User: My target is a bacterial glycoside hydrolase family 19 catalytic domain-containing protein: MSKINRKFFFDVVRNQLFNGKLSQQQIQGMTRILDRWENHHLMDDDRWLAYMLATAYHETDKKMWPIEEYGKGKGKPYGVPDPQTKKVYYGRGLVQITWKHNYEKLGKALGVDLVNNPDLALDLNISIRIMFYGMINGSFTGKKLGDYFNAAKEDWINARRIINALDKANIIADHAKKFYSAISYTTG
My starting design is a 67-residue minibinder: EKKTLIKKFEKAKEVLKKYADKSPHFKELYEYFLYMKKTGDFSEESLKIAVDYFEKIMENYEDYLFR

Folding the sequences together gives this model.
């Protein structure tokens, strides 16, 4: 199948989203996201890829690598150790998965014991799987990429509801359109 | 101000209790509200954080209730 033109992709995003500079970590993180997209036979809408990249861009403070929430949930409602697991389910990974119920839901979906091992959400491969599965299937809020991007709809603003309410919806939509402009293919 | 935040906190707790069995988002935040009462953590800062998270949930409560 067609492969994403990696040179064009990185040239465009470097200039439009990363102020002319890309770290080795940003390149590696985005490469692995693109690799999963190319190997996922059920996905062919580039707007889905663009929006997932923009979500990671926003949630990781542009690092494009799984990160821990600053402060590790201290002072936040989800920052209290669970009475049973003694773990804290603060923001981790490319989408900053937060709250025990989300860790449990995604853990069951992926066959990974995230409830007892929440730091596994910082593994790059697991973090990419959480992002893809959660955003495609509506695991976080019930809303999914297919609700906003399909043959009849292109809603860059309301797609924020996949992850959260409309917090930063306009900014993320603008980033997603820039990622979308960077997606092209080498001919097969 | 703290008196206003306490009033908002108690009102929010009643709403969270009502919907705790219908949504894990409401249930988990309700458990945090109960934790705050149990530990006596009622600083102005803690109350503001709790009320802000409640208001975020209520901003899209229909989305949470349909899951």
């Amino acid at each position: 199948m067609s492969k994403i033109n990696r040179k064009f992709f990185f040239d465009v995003v470097r200039n439009q989203l990363f102020n002319g500079k890309l770290s080795q970590q940003q390149i590696q993180g985005m490469t692995r996201i693109l690799d999963r997209w190319e190997n996922h036979h059920l996905m062919d809408d580039d707007r889905w890829l663009a929006y997932m990249l923009a979500t990671a861009y926003h949630e990781t403070d542009k690092k494009m690598w799984p990160i821990e929430e600053y402060g590790k949930g201290k002072g936040k409602p989800y920052g209290v150790p669970d009475p049973q697991t003694k773990k804290v389910y603060y923001g981790r990974g490319l989408v900053q998965i937060t709250w025990k119920h989300n860790y449990e839901k995604l853990g069951k979906a992926l066959g990974v014991d995230l409830v007892n091992n929440p730091d596994l959400a910082l593994d790059l491969n697991i973090s990419i799987r959480i992002m893809f599965y959660g955003m495609i299937n509506g695991s976080f809020t019930g809303k999914k990429l297919g609700d906003y991007f399909n043959a009849a709809k292109e809603d860059w603003i309301n797609a924020r509801r996949i992850i959260n309410a409309l917090d930063k919806a306009n900014i993320i939509a603008d980033h997603a359109k820039k990622f979308y402009s960077a997606i092209s293919y080498t001919t097969g | 101000e703290k008196k206003t935040l306490i009033k908002k906190f108690e009102k929010a707790k009643e709403v969270l209790k009502k919907y705790a069995d219908k949504s894990p988002h409401f249930k988990e935040l309700y458990e945090y509200f109960l934790y705050m009462k149990k530990t006596g953590d009622f600083s102005e800062e803690s109350l503001k954080i709790a009320v802000d998270y409640f208001e975020k949930i209520m901003e899209n409560y229909e989305d949470y209730l349909f899951r």
How does it sit on the target?

Model: On the binder's second helix, Pro24 and His25 rest against target His101, while Glu28 lies along target Trp99 and Lys100, hydrogen bonding to His101 and the backbone of Lys100 and His101. Binder Leu29, Tyr32 and Tyr35, with Ile49 and Tyr53 from the third helix, cover the target loop carrying Pro77, Tyr78 and Val80. Farther along, binder Asp63 forms salt bridges with target Lys143 and Arg161.

All structures and outcomes here are computed predictions, unconfirmed by experiment. Each step makes swaps in the best binder so far, called the parent.

User: Is His25Glu/Glu28Gln/Tyr32Met/Arg67Leu expected to increase affinity?

Model: No, a large decrease is expected, and no reliable pose emerges. The swaps remove the rings facing target His101 and Pro77 and neutralize binder Glu28, possibly weakening its hydrogen bonds. Their effects cannot be separated.

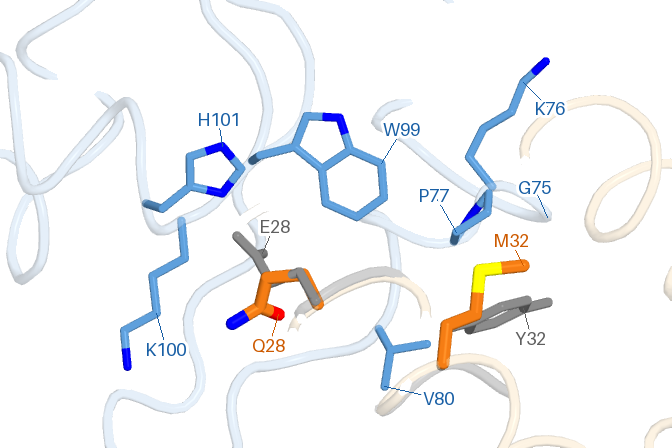
Glu28Gln and Tyr32Met overlaid on the parent's pose near target Pro77, Val80 and His101, with old side chains gray, new ones orange and target residues blue. Here and below, any dashes link polar atoms that lie close in one sampled model; the text goes by what most predictions agree on, which may be fewer bonds.

User: Does Glu28Ser/Leu29His/Tyr32Trp/Tyr35His favor or disfavor binding?

Model: It is predicted to disfavor binding strongly, leaving the binder's placement uncertain. Serine probably cannot reach the target backbone as glutamate does, and polar histidines may suit target Pro77 and Val80 poorly.

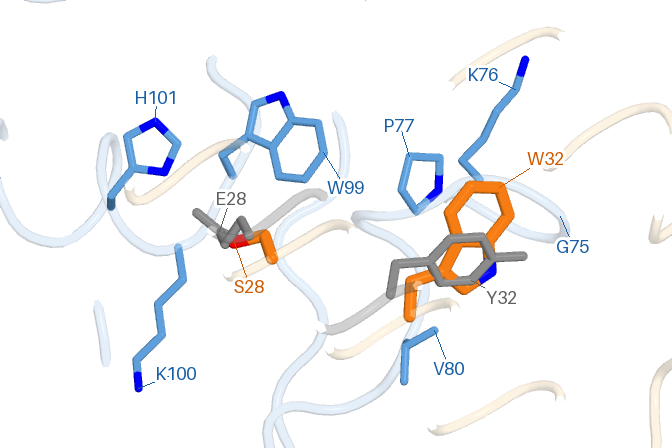
Tyr32Trp and Glu28Ser with target Pro77, Val80, Trp99 and His101.

User: Would Tyr64Phe/Arg67Asn be a step backward?

Model: No, it is a predicted step forward and becomes the parent. Binder position 64 has no stable contact with either ring, and Asn67 gives up the arginine's hold on target Thr141 and Gly142. Elsewhere, binder His25 gains a hydrogen bond to target Trp99, while links to target Arg161 are lost. These contacts do not clearly explain the gain.

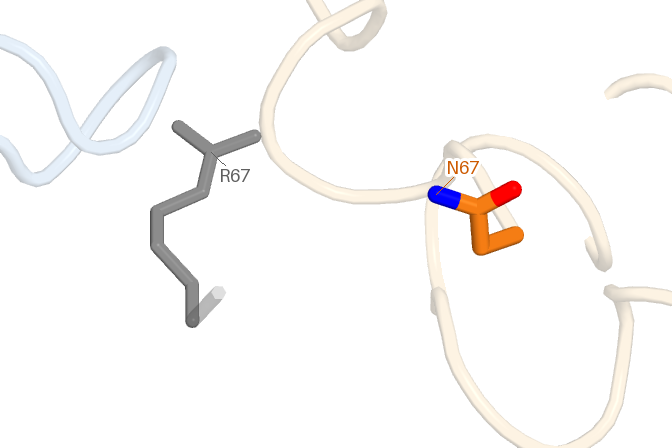
Arg67Asn, with the old binder overlaid on the new pose.

User: Is His25Tyr/Ile57Tyr expected to enhance or reduce affinity?

Model: It is expected to enhance it greatly, and both swaps carry forward. Like the histidine, binder Tyr25 lies against target Trp99 and His101. It loses a hydrogen bond to Trp99, but reaches target Phe140 and bonds to that residue's backbone and to Asn102. Binder Tyr57 only grazes Trp99, so the longer, hydroxyl-tipped ring at 25 seems the likelier contributor, though neither swap is tested alone.

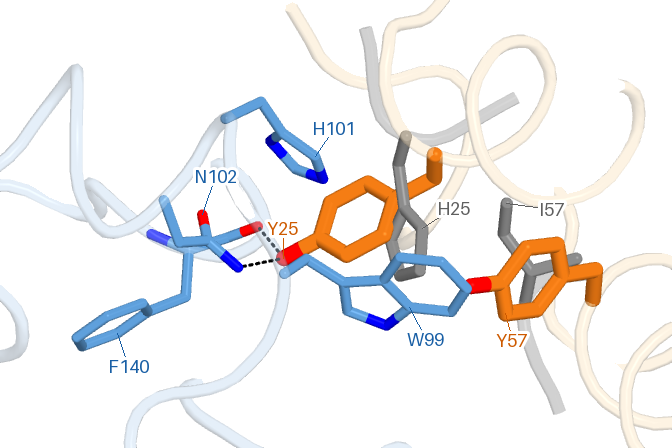
His25Tyr and Ile57Tyr with target Trp99, His101, Asn102 and Phe140.

User: My colleague thinks Pro24Gly/Tyr53Phe binds more poorly than the parent. Is that true?

Model: Yes, predicted binding is far poorer, with no dependable pose. In the parent, Pro24 touches target His101, and Tyr53 meets target Pro77 and Trp99. Added backbone flexibility, the missing hydroxyl or both could be responsible.

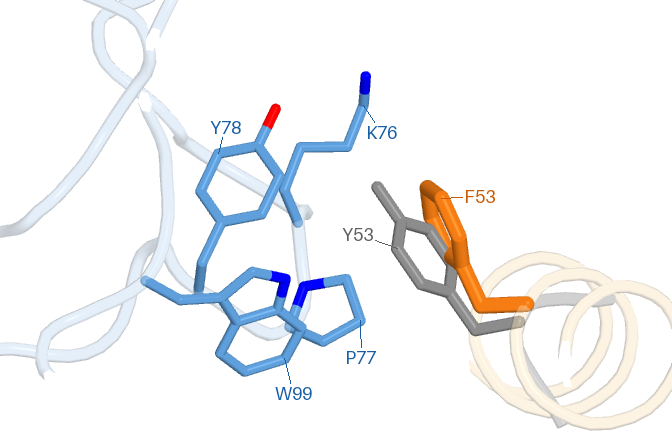
Tyr53Phe overlaid on the parent's pose beside target Pro77, Tyr78 and Trp99.

User: Is Glu28Lys/Tyr32Trp/Tyr57Thr/Asp63Leu likely to gain or lose affinity?

Model: It is expected to lose a great deal, and finds no settled position. Leucine cannot keep binder Asp63's salt bridges to target Lys143 and Arg161, and lysine at 28 brings positive charge near target Lys100. Both are plausible costs.

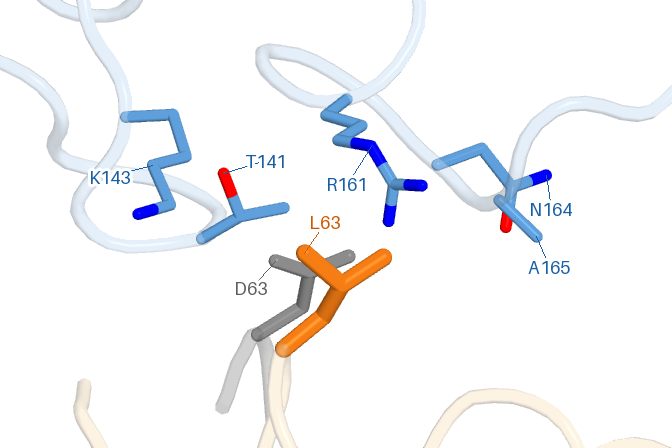
Asp63Leu with target Thr141, Lys143 and Arg161.

User: Should Lys13Glu/Pro24Gly/Tyr57Phe/Phe66Lys increase affinity?

Model: No, a steep decrease is expected, without a trustworthy pose. The parent's Phe66 lies across target Phe140, Thr141 and Gly142, and a flexible, charged lysine may replace that flat ring poorly. The other swaps could also contribute.

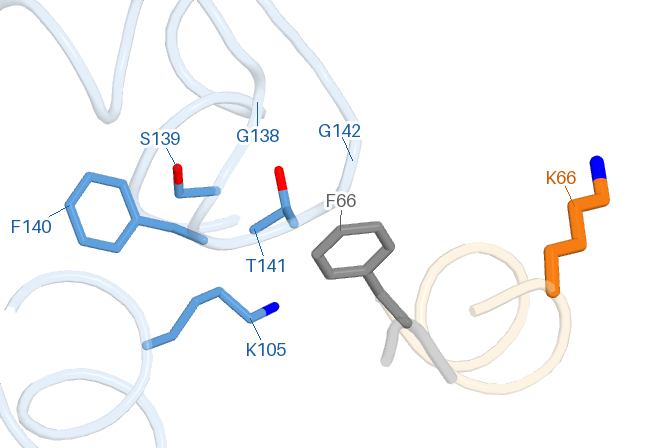
Phe66Lys overlaid on the parent's pose near target Phe140, Thr141 and Gly142.

User: Comment on whether Glu28Ser/Lys56His favors binding.

Model: It disfavors binding in the prediction. Binder His56 keeps the lysine's hydrogen bond to target Asn164, whereas Ser28 touches only target Trp99 and loses the bonds to the backbone of Lys100 and His101. That suggests serine is too short here.

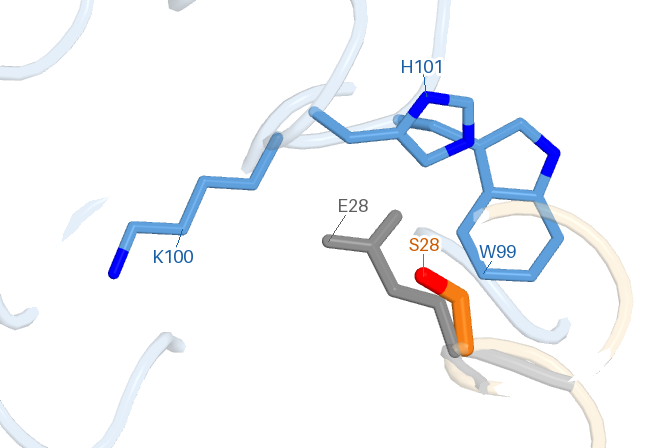
Glu28Ser with target Trp99, Lys100 and His101.

User: Would Tyr35Phe/Glu62Gln set the binder back?

Model: Yes, modelled binding worsens sharply. Binder Phe35 still meets target Val80, while Gln62 loses the glutamate's faint contact with target Thr141 and Lys143. The binder shifts, and its Tyr25 comes off target Trp99. The lost hydroxyl or charge may help position it, but the local changes hardly explain so large a drop.

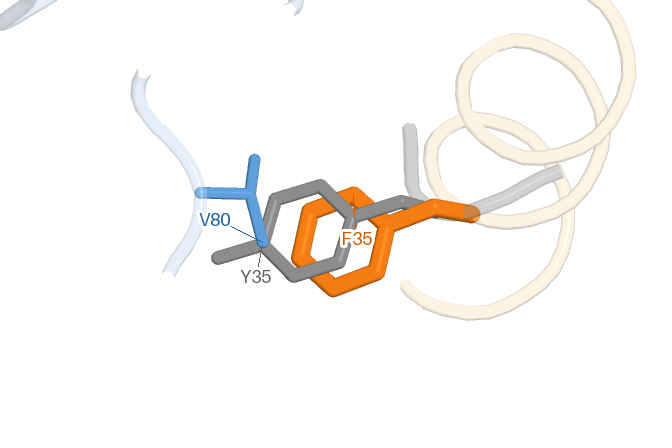
Tyr35Phe beside target Val80.

User: Would you expect Tyr25His/Tyr35Ala/Phe42Leu/Phe64Tyr to be affinity-enhancing or affinity-reducing?

Model: It is expected to be strongly reducing. Binder His25 still bonds to the backbone of target Phe140, but loses the bond to Asn102 and the packing against Trp99 and Phe140. Binder Ala35 no longer reaches target Val80. Both smaller side chains probably leave useful surface uncovered.

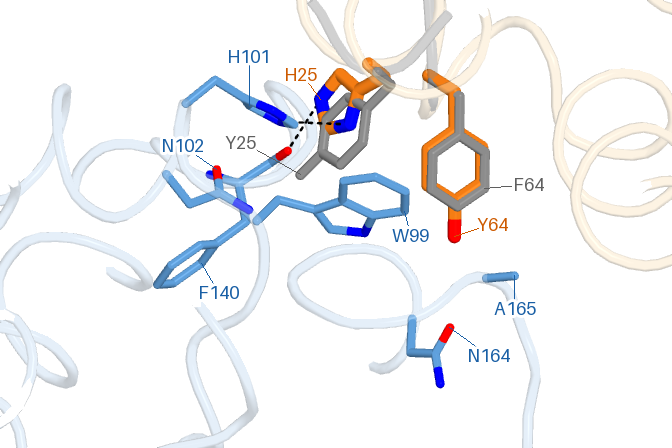
Tyr25His and Phe64Tyr with target Trp99, Asn102, Phe140 and Asn164.

User: Is Tyr25His/Tyr35Ala/Tyr57Met/Asn67Arg weaker than the parent, as my colleague suspects?

Model: Yes, it is predicted to be much weaker and cannot be placed reliably. It shares Tyr25His and Tyr35Ala with the previous step, which again suggests that the tyrosines' contacts around target Trp99 and Val80 matter, without separating them.

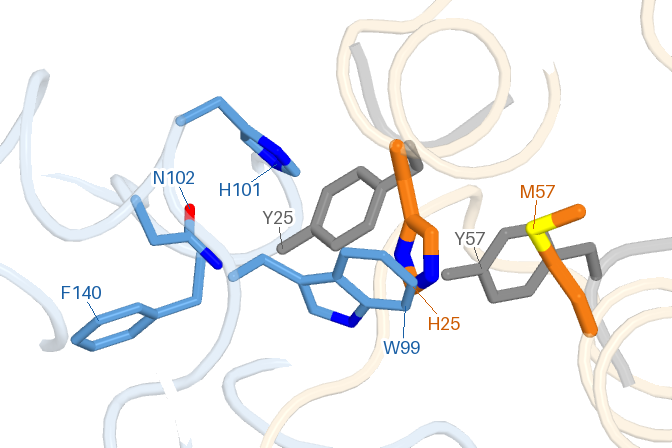
Tyr25His and Tyr57Met with target Trp99, His101, Asn102 and Phe140.

User: Assess whether Pro24Gly/Glu28Gly gains or loses affinity.

Model: A large loss is predicted. Binder Gly28 lacks the glutamate's bonds to the target backbone, the pose moves, and binder Tyr25 loses its bonds to target Asn102 and Phe140. Nearby glycines may loosen the helix just as an anchoring side chain disappears.

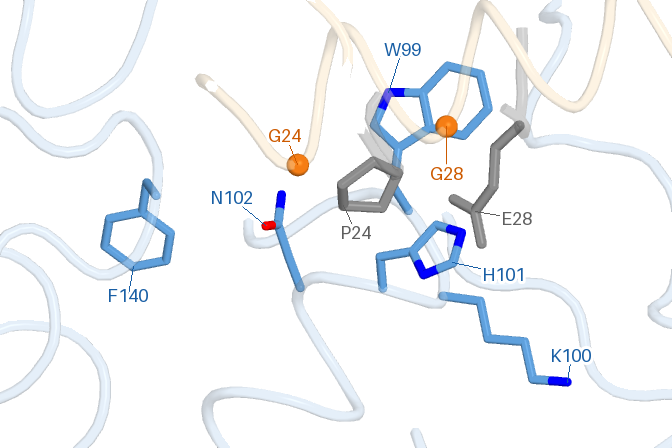
Glu28Gly and Pro24Gly with target Trp99, Lys100, His101 and Phe140.

User: Is an increase in affinity expected from Pro24Gly/Phe33Tyr/Lys56His/Glu62Asp?

Model: Yes, an increase is expected, and this becomes the parent. Where proline rested against target His101, binder Gly24 hydrogen bonds to it through its backbone, perhaps helped by gaining the amide hydrogen that proline lacks. Binder His56 keeps the bond to target Asn164, while Tyr33 and Asp62 make no lasting contact.

No swap earns sole credit. Still, Pro24Gly and Lys56His both appear in earlier losses, so those results probably depend on the accompanying swaps.

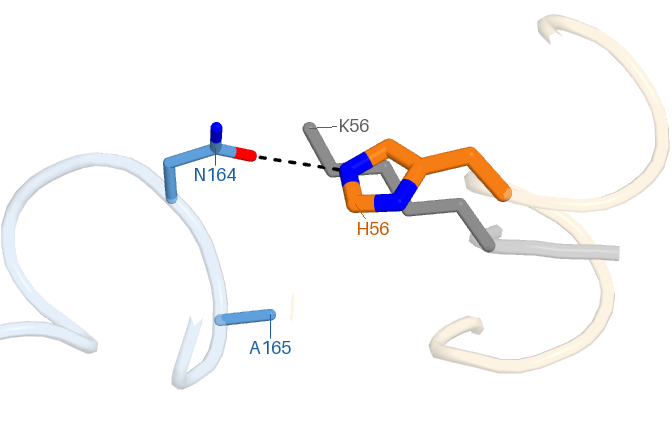
Lys56His with target Asn164 and Ala165.

User: Is binding favored or disfavored by Thr4Glu/Glu28Ser/Tyr53Phe/Phe66Gly?

Model: It is heavily disfavored in the prediction. Binder Ser28 loses the hydrogen bonds to target Lys100 and His101. Binder Phe53 still touches target Tyr78 but has no hydroxyl to bond with it, and Gly66 releases the target's Phe140 loop. These separate losses may add up.

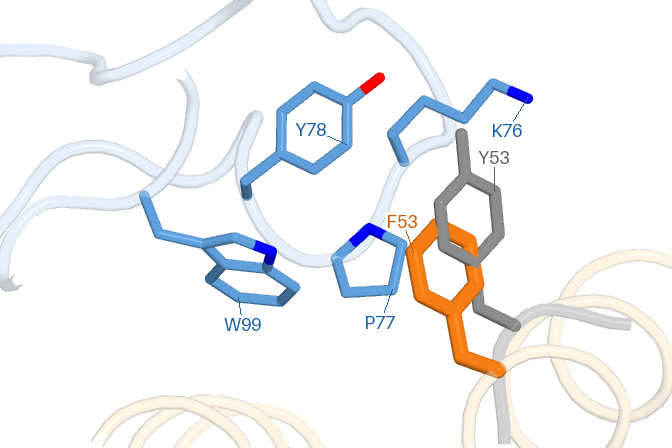
Tyr53Phe with target Lys76, Pro77, Tyr78 and Trp99.

User: Would Tyr32Trp/Ile49Tyr/Asn60Ile/Phe64Met be a move backward?

Model: Yes, predicted binding is far worse. Binder Trp32 keeps target Pro77 but loses Val80, and Met64 drops the contacts that the current parent's Phe64 makes with target Asn164 and Ala165. The binder repositions, and its Phe66 leaves target Phe140 and Thr141. The bulkier residues at 32 and 49 may disturb the fit.

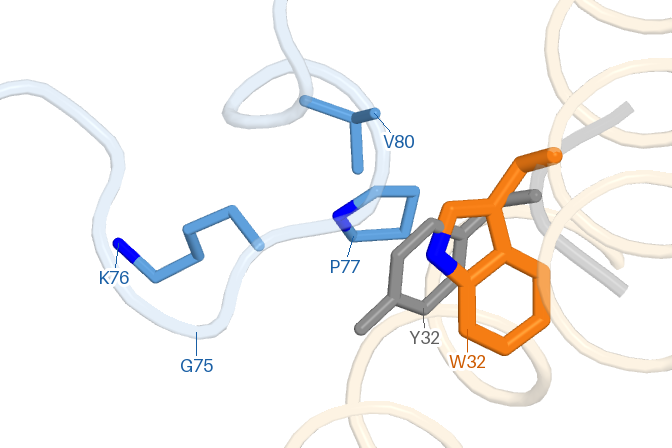
Tyr32Trp with target Lys76, Pro77 and Val80.

User: Should Gly24Ile/Glu28Ile enhance affinity or reduce it?

Model: A marked reduction is expected, with no convincing pose. Both parent residues hydrogen bond to target His101. Isoleucine's side chain cannot replace the glutamate's polar bonds, and it may crowd position 24.

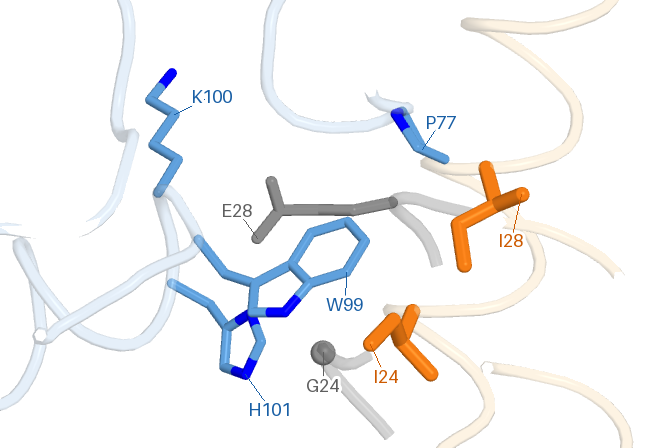
Glu28Ile and Gly24Ile overlaid on the parent's pose near target Trp99, Lys100 and His101.

User: My colleague expects Glu1Asp/His56Tyr to bind less well than the parent. Do you agree?

Model: No, predicted binding is comparable, and the parent stays. Binder position 1 makes no stable contact either way. Tyr56 keeps the hydrogen bond to target Asn164 and adds packing and a bond to its backbone, so extra contacts need not bring an improvement.

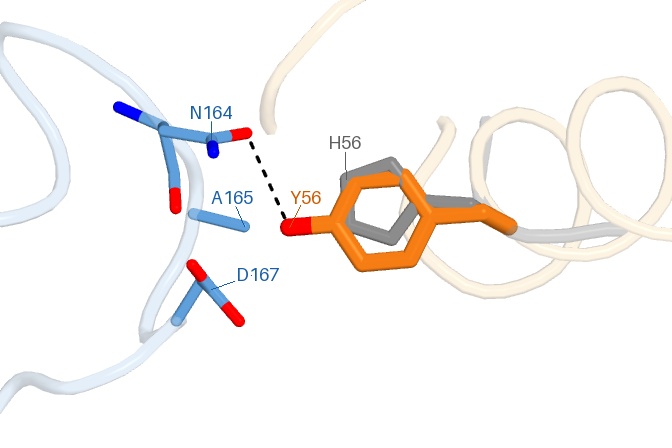
His56Tyr with target Asn164, Ala165 and Asp167.

User: Is a gain or a loss of affinity likelier for Gly24Asn/Glu28Asn/Ile49Tyr/Tyr53Ala?

Model: A large loss is predicted, and the binding position is unresolved. Alanine removes the binder ring that covers target Lys76, Pro77 and Tyr78, while the shorter, neutral Asn28 probably cannot reproduce the glutamate's hydrogen bonds.

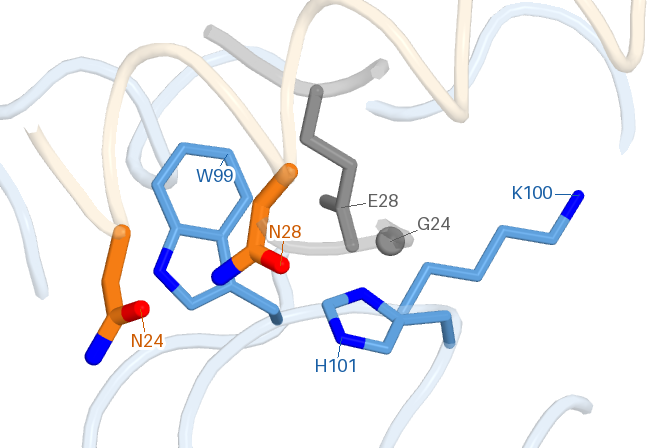
Glu28Asn and Gly24Asn with target Trp99, Lys100 and His101.

User: Which design comes out best, and what does this target want?

Model: The best is the parent formed by the Pro24Gly/Phe33Tyr/Lys56His/Glu62Asp step: EKKTLIKKFEKAKEVLKKYADKSGYFKELYEYYLYMKKTGDFSEESLKIAVDYFEHYMENYDDFLFN

It also carries Tyr64Phe/Arg67Asn and His25Tyr/Ile57Tyr. Its interface is confidently modelled, and it is predicted to bind far better than the start.

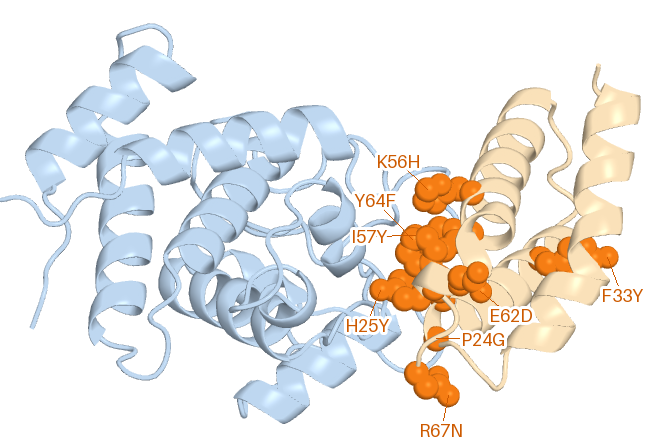
The whole final complex, with the target pale blue, the binder pale orange and side chains that differ from the start as orange spheres.

The predictions favor a binder anchored around target Trp99 to Asn102. Tyrosine at binder position 25 combines ring packing with hydrogen bonds, and glutamate at 28 reaches the target backbone. Every variant replacing either fares worse, though always alongside other swaps. Glycine at 24 can work when its neighbors are intact.

They also favor binder tyrosines at 32, 35 and 53 over the target's Pro77 loop, tyrosine at 57 beside target Trp99, and phenylalanines at 64 and 66 against the target's Asn164 and Phe140 loops. Binder Asp63 complements target Arg161, while lysine, histidine or tyrosine at 56 can each bond to target Asn164.

The combinations to avoid are those that shorten, neutralize or reverse the charge of binder Glu28, strip the interface rings or their hydroxyls, or put tryptophan at 32.